The site on this target, a reactive intermediate/imine deaminase from Actinomycetes, posed a problem of mixed chemistry. A binder had to cover the end of a helix, where charged glutamates lay among small nonpolar alanines, together with a nearby strand, loops and the C-terminal tail. The starting binder was a nanobody (VHH) of 114 residues, numbered sequentially rather than by an antibody scheme. All structures and binding outcomes reported here were computed, and none was measured.

Target sequence: MSDVVRTQFADGRTRPYSASAAAGGTIFLCGQVPTRADGTTPADIAGQVRQAFDNLEAVLAEAGSTLSHLLKLTVYLADLDEFDAYNAAYLARLEGHPLPPRTTVQVAGFRGDKRIEIDAVAASTT

Starting nanobody: QVQLQESGGGLVQAGGSLRLSCAASGSSSRFDAMGWYRQAPGKQREFVAISRNGILTIAGSVKGRFTISRDNAKNTVYLQMNSLEPEDTAVYYCNVRIRGVRYWGQGTQVTVSA

Co-folded model of the target and the binder:
């Protein structure tokens, strides 16, 4: 018997998906993109990495988890030529946190100006 | 029956500080989470800080400038906002959760002048 606990987005917009869903102490999060509250995205990959992780941290906090409780990251990039810049920003943003298992791949594209999306699985802190 | 009383907003010059409070009442059960969100004109409501199960999380955009604290005896959450910048101008909303249900305050305006 397992209960599924879902979180919705706090920004008031209706979406055809939940922000997270959890069962048995494992939390699955929707893909995190680098969109700011005003709808814009940072211009370069380093800024987009920071914003996507800030957005991830907000959803983790809502779901009862933290950046230190990540079980898996899957990272989608627009262009692997930006890997070194992405990786430097990633390491800087996760300084002080255990580094989770990570997969990074290039995709054919994103809508709009996005250069990264982060898919995450986390453990509940409770 | 849950009631939230927000206070501490106002007008402040850039570089200044404000402390917001939100006192929650109307429930015999403990609140799972207490926190703060904000919404500026033309923007979506965004996460600022939350205290949940003893864990404090601060949004990256304000980390190092804002801190959150909670007084469980008073069911009150505080947001200390230091080094305020004009982009911090927004309506700040208290949000509390009990047994998975969210309750929102009416909001308190914070205005940071250049």
């Amino acid at each position: 018997m397992s209960d599924v606990v879902r979180t919705q987005f706090a920004d008031g917009r209706t979406r055809p998906y939940s922000a997270s869903a959890a069962a048995g102490g494992t939390i699955f999060l929707c893909g995190q993109v680098p969109t700011r509250a005003d709808g814009t995205t940072p211009a370069d990959i380093a800024g987009q990495v920071r914003q996507a992780f800030d957005n991830l941290e907000a959803v983790l906090a809502e779901a009862g988890s933290t950046l230190s409780h990540l079980l898996k990251l899957t990272v989608y990039l627009a262009d692997l030529d930006e890997f070194d810049a992405y990786n430097a920003a990633y390491l800087a943003r996760l300084e002080g946190h255990p580094l989770p298992p990570r997969t990074t791949v290039q995709v054919a594209g994103f809508r709009g100006d996005k250069r990264i999306e982060i898919d995450a699985v986390a453990a509940s802190t409770t | 029956q849950v009631q939230l009383q927000e206070s501490g907003g106002g007008l402040v010059q850039a570089g200044g500080s404000l402390r917001l409070s939100c006192a929650a009442s109307g429930s015999s059960s403990r609140f799972d989470a207490m926190g703060w969100y904000r919404q500026a004109p033309g923007k979506q409501r965004e996460f600022v800080a939350i205290s949940r199960n003893g864990i404090l999380t601060i949004a990256g955009s304000v980390k190092g400038r804002f801190t959150i604290s909670r007084d469980n005896a008073k069911n009150t959450v505080y947001l200390q906002m230091n080094s305020l910048e004009p982009e911090d101008t927004a309506v700040y909303y208290c949000n509390v959760r009990i047994r998975g249900v969210r309750y929102w305050g009416q909001g308190t305006q914070v205005t940071v002048s250049a």

In the starting model, the binder's framework residues Y37, F47 and W104 lay against target A10, A58, A61 and E62, while binder K43, Q44 and E46 met the target loop at A37. CDR2 covered the helix end and tail, and CDR3 arginines paired with target E62. Each design was made from the running best and compared with it.

A33S, in CDR1 of the binder, was expected to leave affinity about the same. Neither side chain touched the target steadily, so the added hydroxyl had no partner there. Binder R97 lost its hydrogen bond to the target E62 backbone at no evident cost.

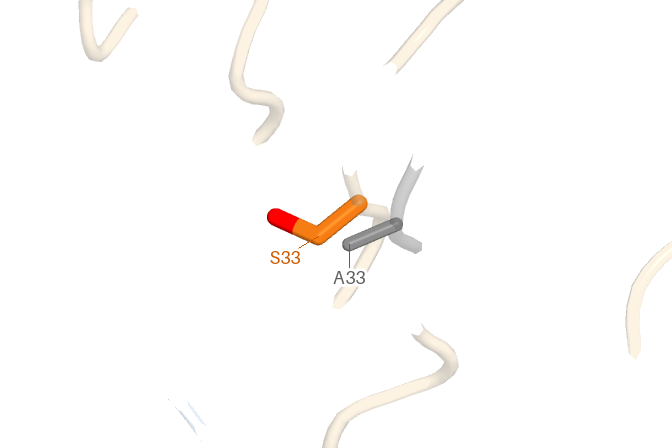
A33S is shown with no target residue near enough to draw; close-ups colour the old side chain gray, the new one orange and target residues blue. Throughout, dashed lines are the polar contacts of just the one model drawn; only those that persist from model to model count as bonds in the text.

For I58K, in CDR2, predicted binding worsened. The isoleucine had only grazed target E57, and the lysine variant could not be placed reliably. A positive charge near a glutamate might have seemed attractive, but the contacts did not explain the result.

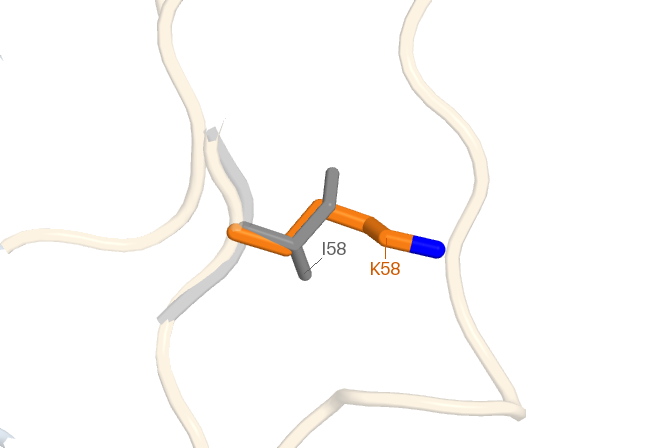
The close-up shows I58K, with no target residue in drawing range.

Probably, R102S left the binder holding the target about as tightly. The CDR3 arginine had rested against target A10 and formed a salt bridge with E62. Serine kept neither contact, while binder Q44 gained one with target D11. The salt bridge appeared dispensable, perhaps because binder R97 could also pair with E62.

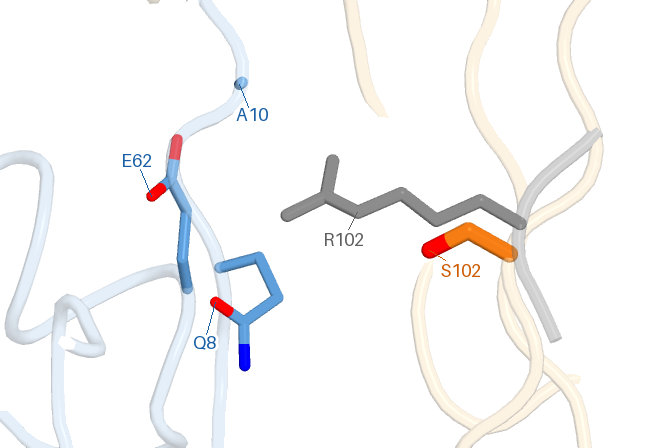
R102S is shown beside target Q8, A10 and E62.

The T57N variant was predicted to be a far worse binder than the running best. The CDR2 threonine had sat against E57 and A61 on the target helix, and no dependable pose emerged with asparagine. A longer, more polar side chain plausibly fitted this spot poorly.

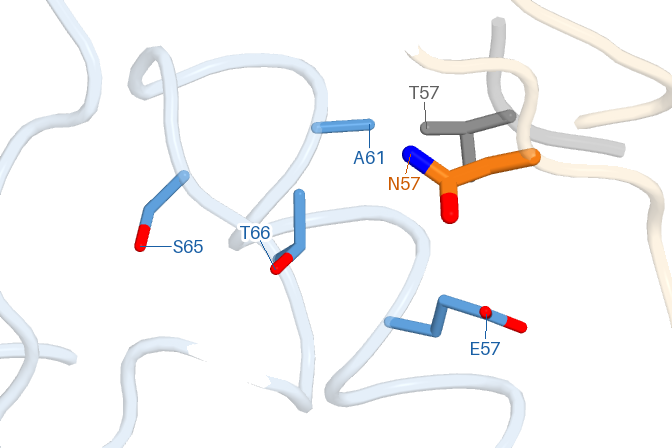
T57N is shown with target E57, A61, S65 and T66.

With R97G swapped in, the modelled binder performed much like the running best. Its salt bridge and backbone hydrogen bond to target E62 disappeared, as did the bonds that binder R52 and R102 made to that residue. Charge pairing with E62 therefore seemed to contribute little.

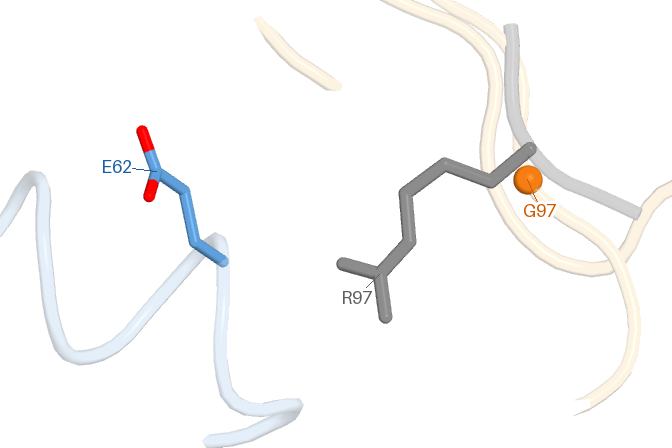
R97G is shown beside target E62.

R52K/I55T, in CDR2, was expected to lower affinity sharply. Binder R52 had hydrogen-bonded to the target E62 backbone and touched G64, while I55 had lain against target T125. The variant had no reliable pose, and this design alone could not separate the two edits.

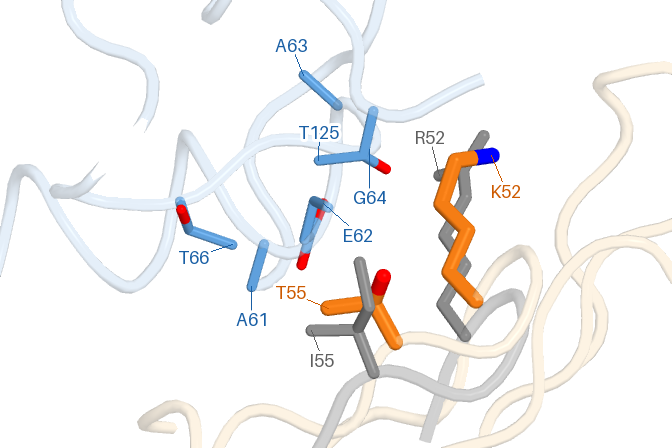
R52K/I55T is shown with target A61 to G64, T66 and T125.

For I55T/I58S, predicted binding held. T55 replaced a nonpolar contact with a hydrogen bond to target T125, and S58 brushed target E57 as isoleucine had. Tolerance of I55T here pointed to R52K as the likelier cause of the preceding loss, perhaps because lysine lacks arginine's flat, hydrogen-bonding guanidinium group.

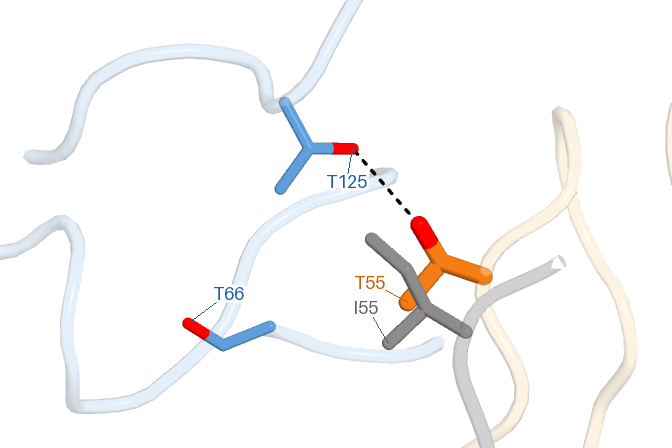
I55T is shown beside target T66 and T125.

N53Q probably left the binder's grip about unchanged. Asparagine had leaned on T126, the target's last residue, and the longer glutamine hydrogen-bonded to it. A bond to a chain end may gain little over bonding to water.

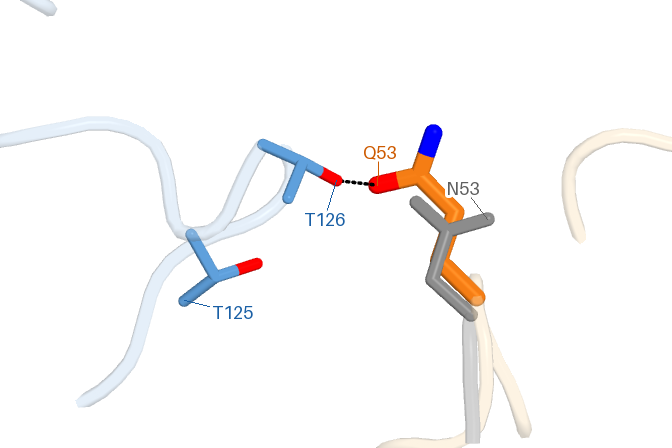
N53Q is shown with target T125 and T126.

The R52H variant was a better predicted binder and became the running best. Arginine had bonded to the backbone of target E62 and touched G64. Histidine bonded to the backbone of A61, E62 and G64 and lay against A63 and G64. A helix's last turn exposes carbonyls lacking helical partners, and the compact imidazole apparently suited that geometry.

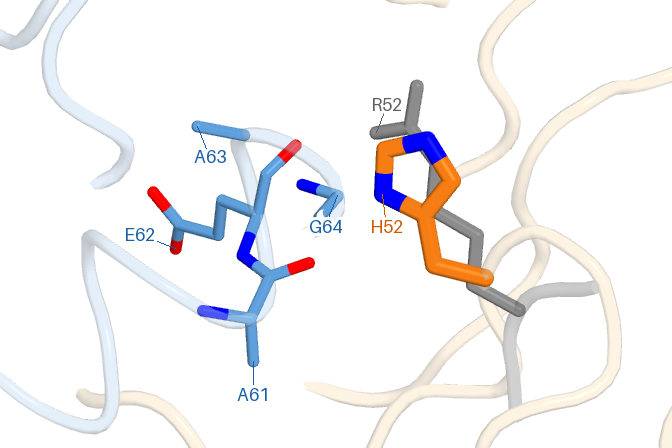
R52H is shown against target A61, E62, A63 and G64.

With G100D/R102Y swapped into CDR3, the binder ended up far weaker in the prediction and had no trustworthy pose. G100 had skimmed target V5 and R6, while R102 had bonded to the target Q8 backbone, touched A10 and paired with E62. Since R102S had been tolerated, tyrosine's bulk or the loss of glycine's flexibility was a likelier cause than the missing salt bridge.

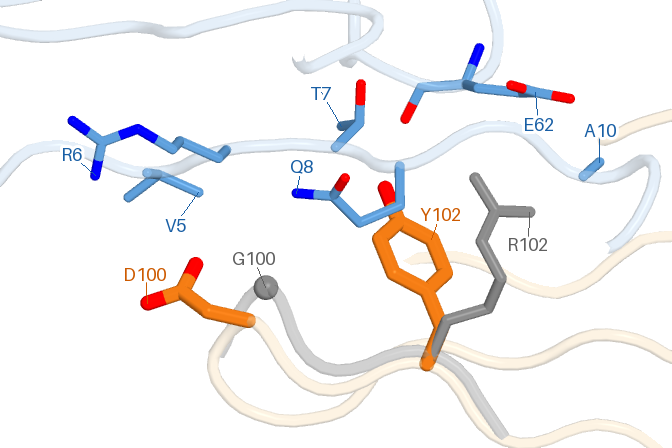
G100D/R102Y is laid onto the earlier design's pose, with target V5 to Q8, A10 and E62.

R97K was expected to leave affinity intact. Lysine kept both the positive charge and the hydrogen bond to the target E62 backbone, although binder I55 lost a contact with target T66.

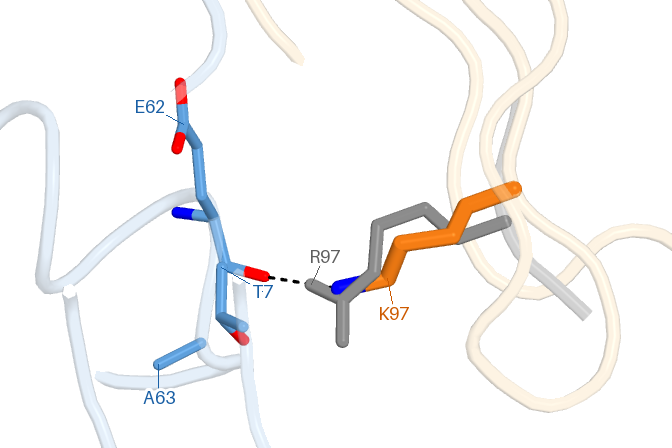
R97K is shown with target T7, E62 and A63.

For I50L, in CDR2, predicted binding improved, and the edit was carried forward. Both isomers lay against target A61 and E62, and binder I55 and R102 lost their links to target T66 and the Q8 backbone, respectively. The contacts did not explain the gain, though leucine's more distant branch point may have fitted the helix better.

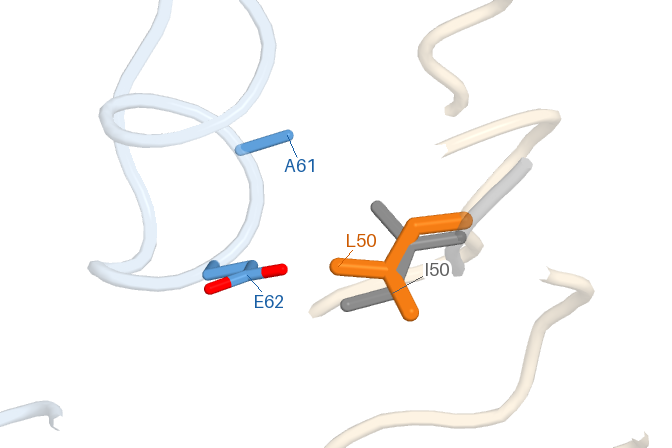
I50L is shown against target A61 and E62.

T57V probably left the binder holding the target far less tightly. Valine still touched target E57 and A61, but binder L50 and H52 lost their links to target E62, and binder K63 lost a salt bridge with target E57. As both valine and asparagine had fared badly, the position seemed to need threonine's branched shape and its hydroxyl together.

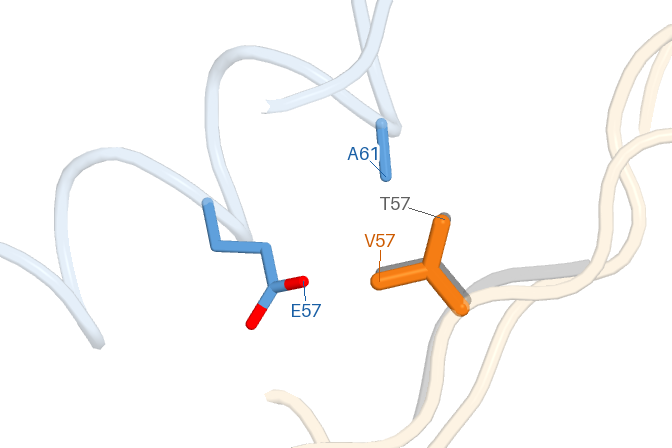
T57V is shown against target E57 and A61.

The L50F variant was a far worse predicted binder than the running best. Phenylalanine still touched target A61 and E62, and binder R102 regained its bond to the target Q8 backbone. Binder K63 moved away from both its partner, target E57, and the like-charged target R93. The rigid ring was plausibly too large to sit well against the helix.

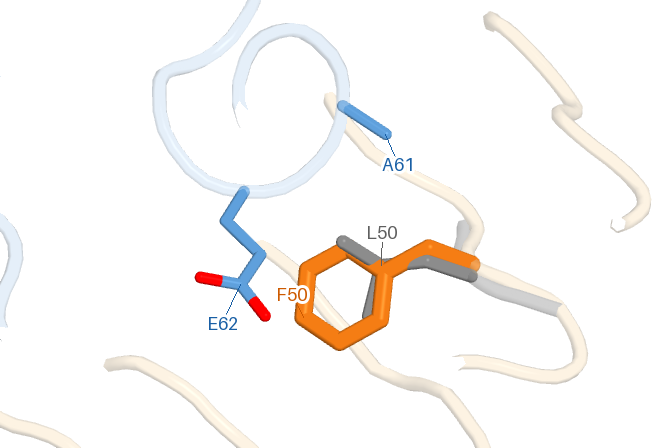
L50F is shown beside target A61 and E62.

With I58V/R97M swapped in, the binder ended up stronger in the prediction, and both edits were kept. V58 no longer reached target E57, and M97 gave up the bond to the target E62 backbone, only brushing T7 and E62. Binder K63 lost its salt bridge with target E57 and its proximity to R93.

The new contacts arose in CDR3, where R99 paired with target D3 and lay against V5, and G100 formed a backbone-to-backbone hydrogen bond with target Q8. The loop may have settled closer to the target's N-terminal strand, but neither edit could be credited alone.

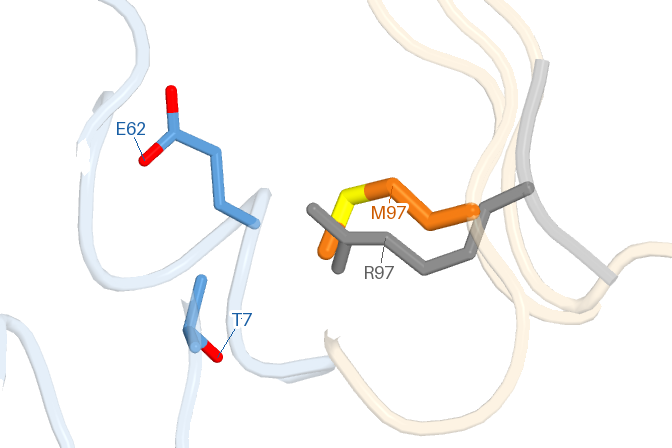
R97M is shown with target T7 and E62.

H52L/I55P was expected to lower affinity greatly. Leucine still touched target G64, but its side chain could not hydrogen-bond to the helix end, a plausible cause that could not be separated from proline's backbone constraint. P55 met target T66 as well as T125, and binder R45 bonded to the target A10 backbone. However, binder N53 left target T126, and R99 left target D3 and V5.

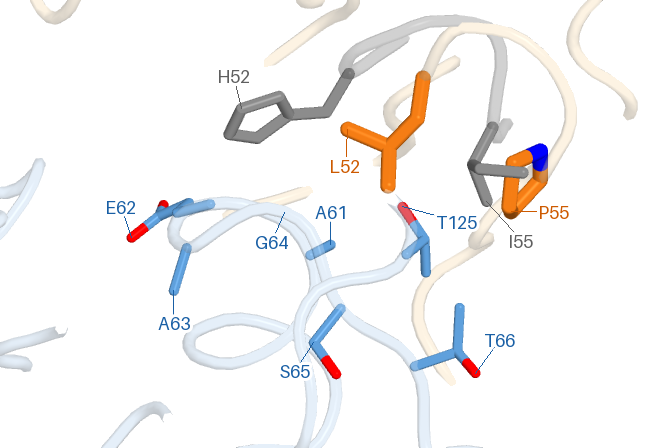
H52L/I55P is shown with target A61 to T66 and T125.

For L50F/V101L, predicted binding worsened greatly. F50 touched target E62 but not A61, and L101 lost valine's faint contact with target Q8. Binder M97 settled against target T7, while R99 and G100 lost their links to target D3, V5 and Q8. L50F had already been damaging alone, so the effect of V101L remained unclear.

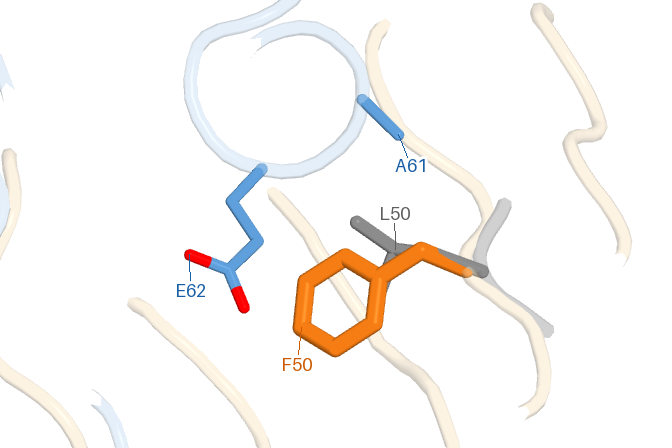
L50F is shown next to target A61 and E62.

Probably, I55H left the binder attached far less tightly. Histidine touched target T66 in addition to T125, and binder R45 reached the target A10 backbone, but binder G100 and R102 lost contacts with target Q8. Given the earlier tolerance of threonine, ring bulk seemed a likelier problem than polarity, perhaps shifting the whole binder.

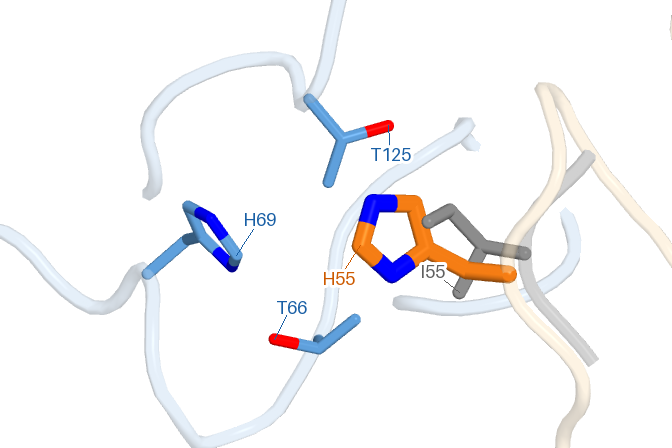
I55H is shown with target T66, H69 and T125.

The N53G variant was predicted to bind about as well as the running best, which was retained. Glycine only grazed target T126, where asparagine had rested. Together with N53Q, this suggested that the side chain mattered little.

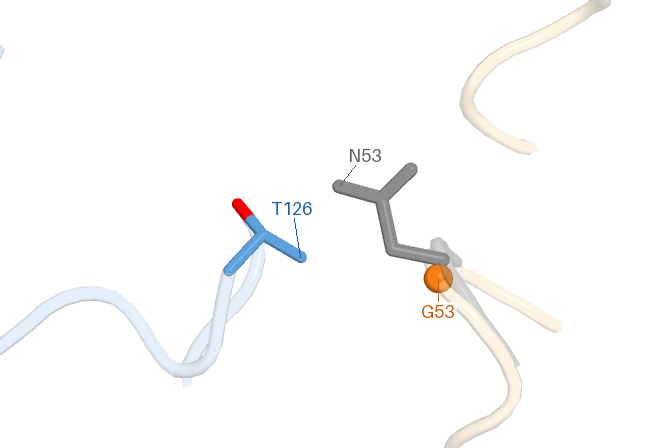
N53G is shown beside target T126.

The best design overall carried I50L/R52H/I58V/R97M. It was predicted to bind far better than the starting nanobody, and its interface was modelled with confidence.

Final sequence: QVQLQESGGGLVQAGGSLRLSCAASGSSSRFDAMGWYRQAPGKQREFVALSHNGILTVAGSVKGRFTISRDNAKNTVYLQMNSLEPEDTAVYYCNVMIRGVRYWGQGTQVTVSA

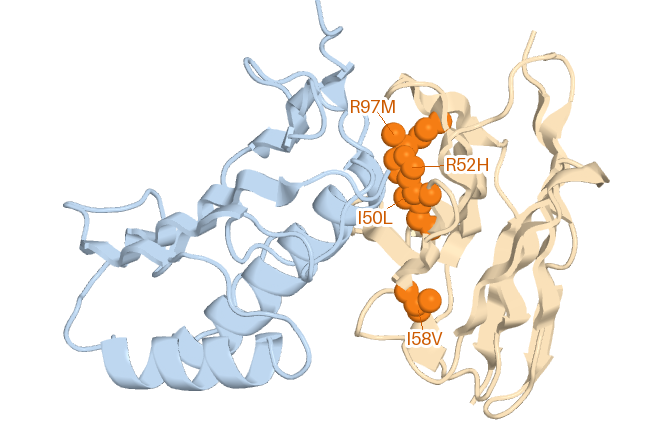
The whole final complex is shown with the target pale blue, the binder pale orange and the side chains that differ from the start as orange spheres.

Overall, the predictions favored a close fit to the target helix from E57 to its end at G64. On the binder, this meant leucine at 50 against target A61 and E62, histidine at 52 to bond with the exposed backbone, and threonine at 57. Position 55, beside target T125, favored a modest branched side chain, either isoleucine or threonine. Valine at 58 with methionine at 97 was favored as a pair, accompanied by contacts from binder R99, G100 and R102 to the target's N-terminal segment. The binder's framework contacts around target A10, A37 and the helix persisted but were never edited.

Binder positions 33 and 53 tolerated the changes tried, and salt bridges to target E62 appeared optional. The predictions disfavored phenylalanine at 50, histidine at 55, asparagine or valine at 57, and lysine at 58. Lysine or leucine at 52, proline at 55 and G100D/R102Y were also disfavored, though only as tested in paired edits.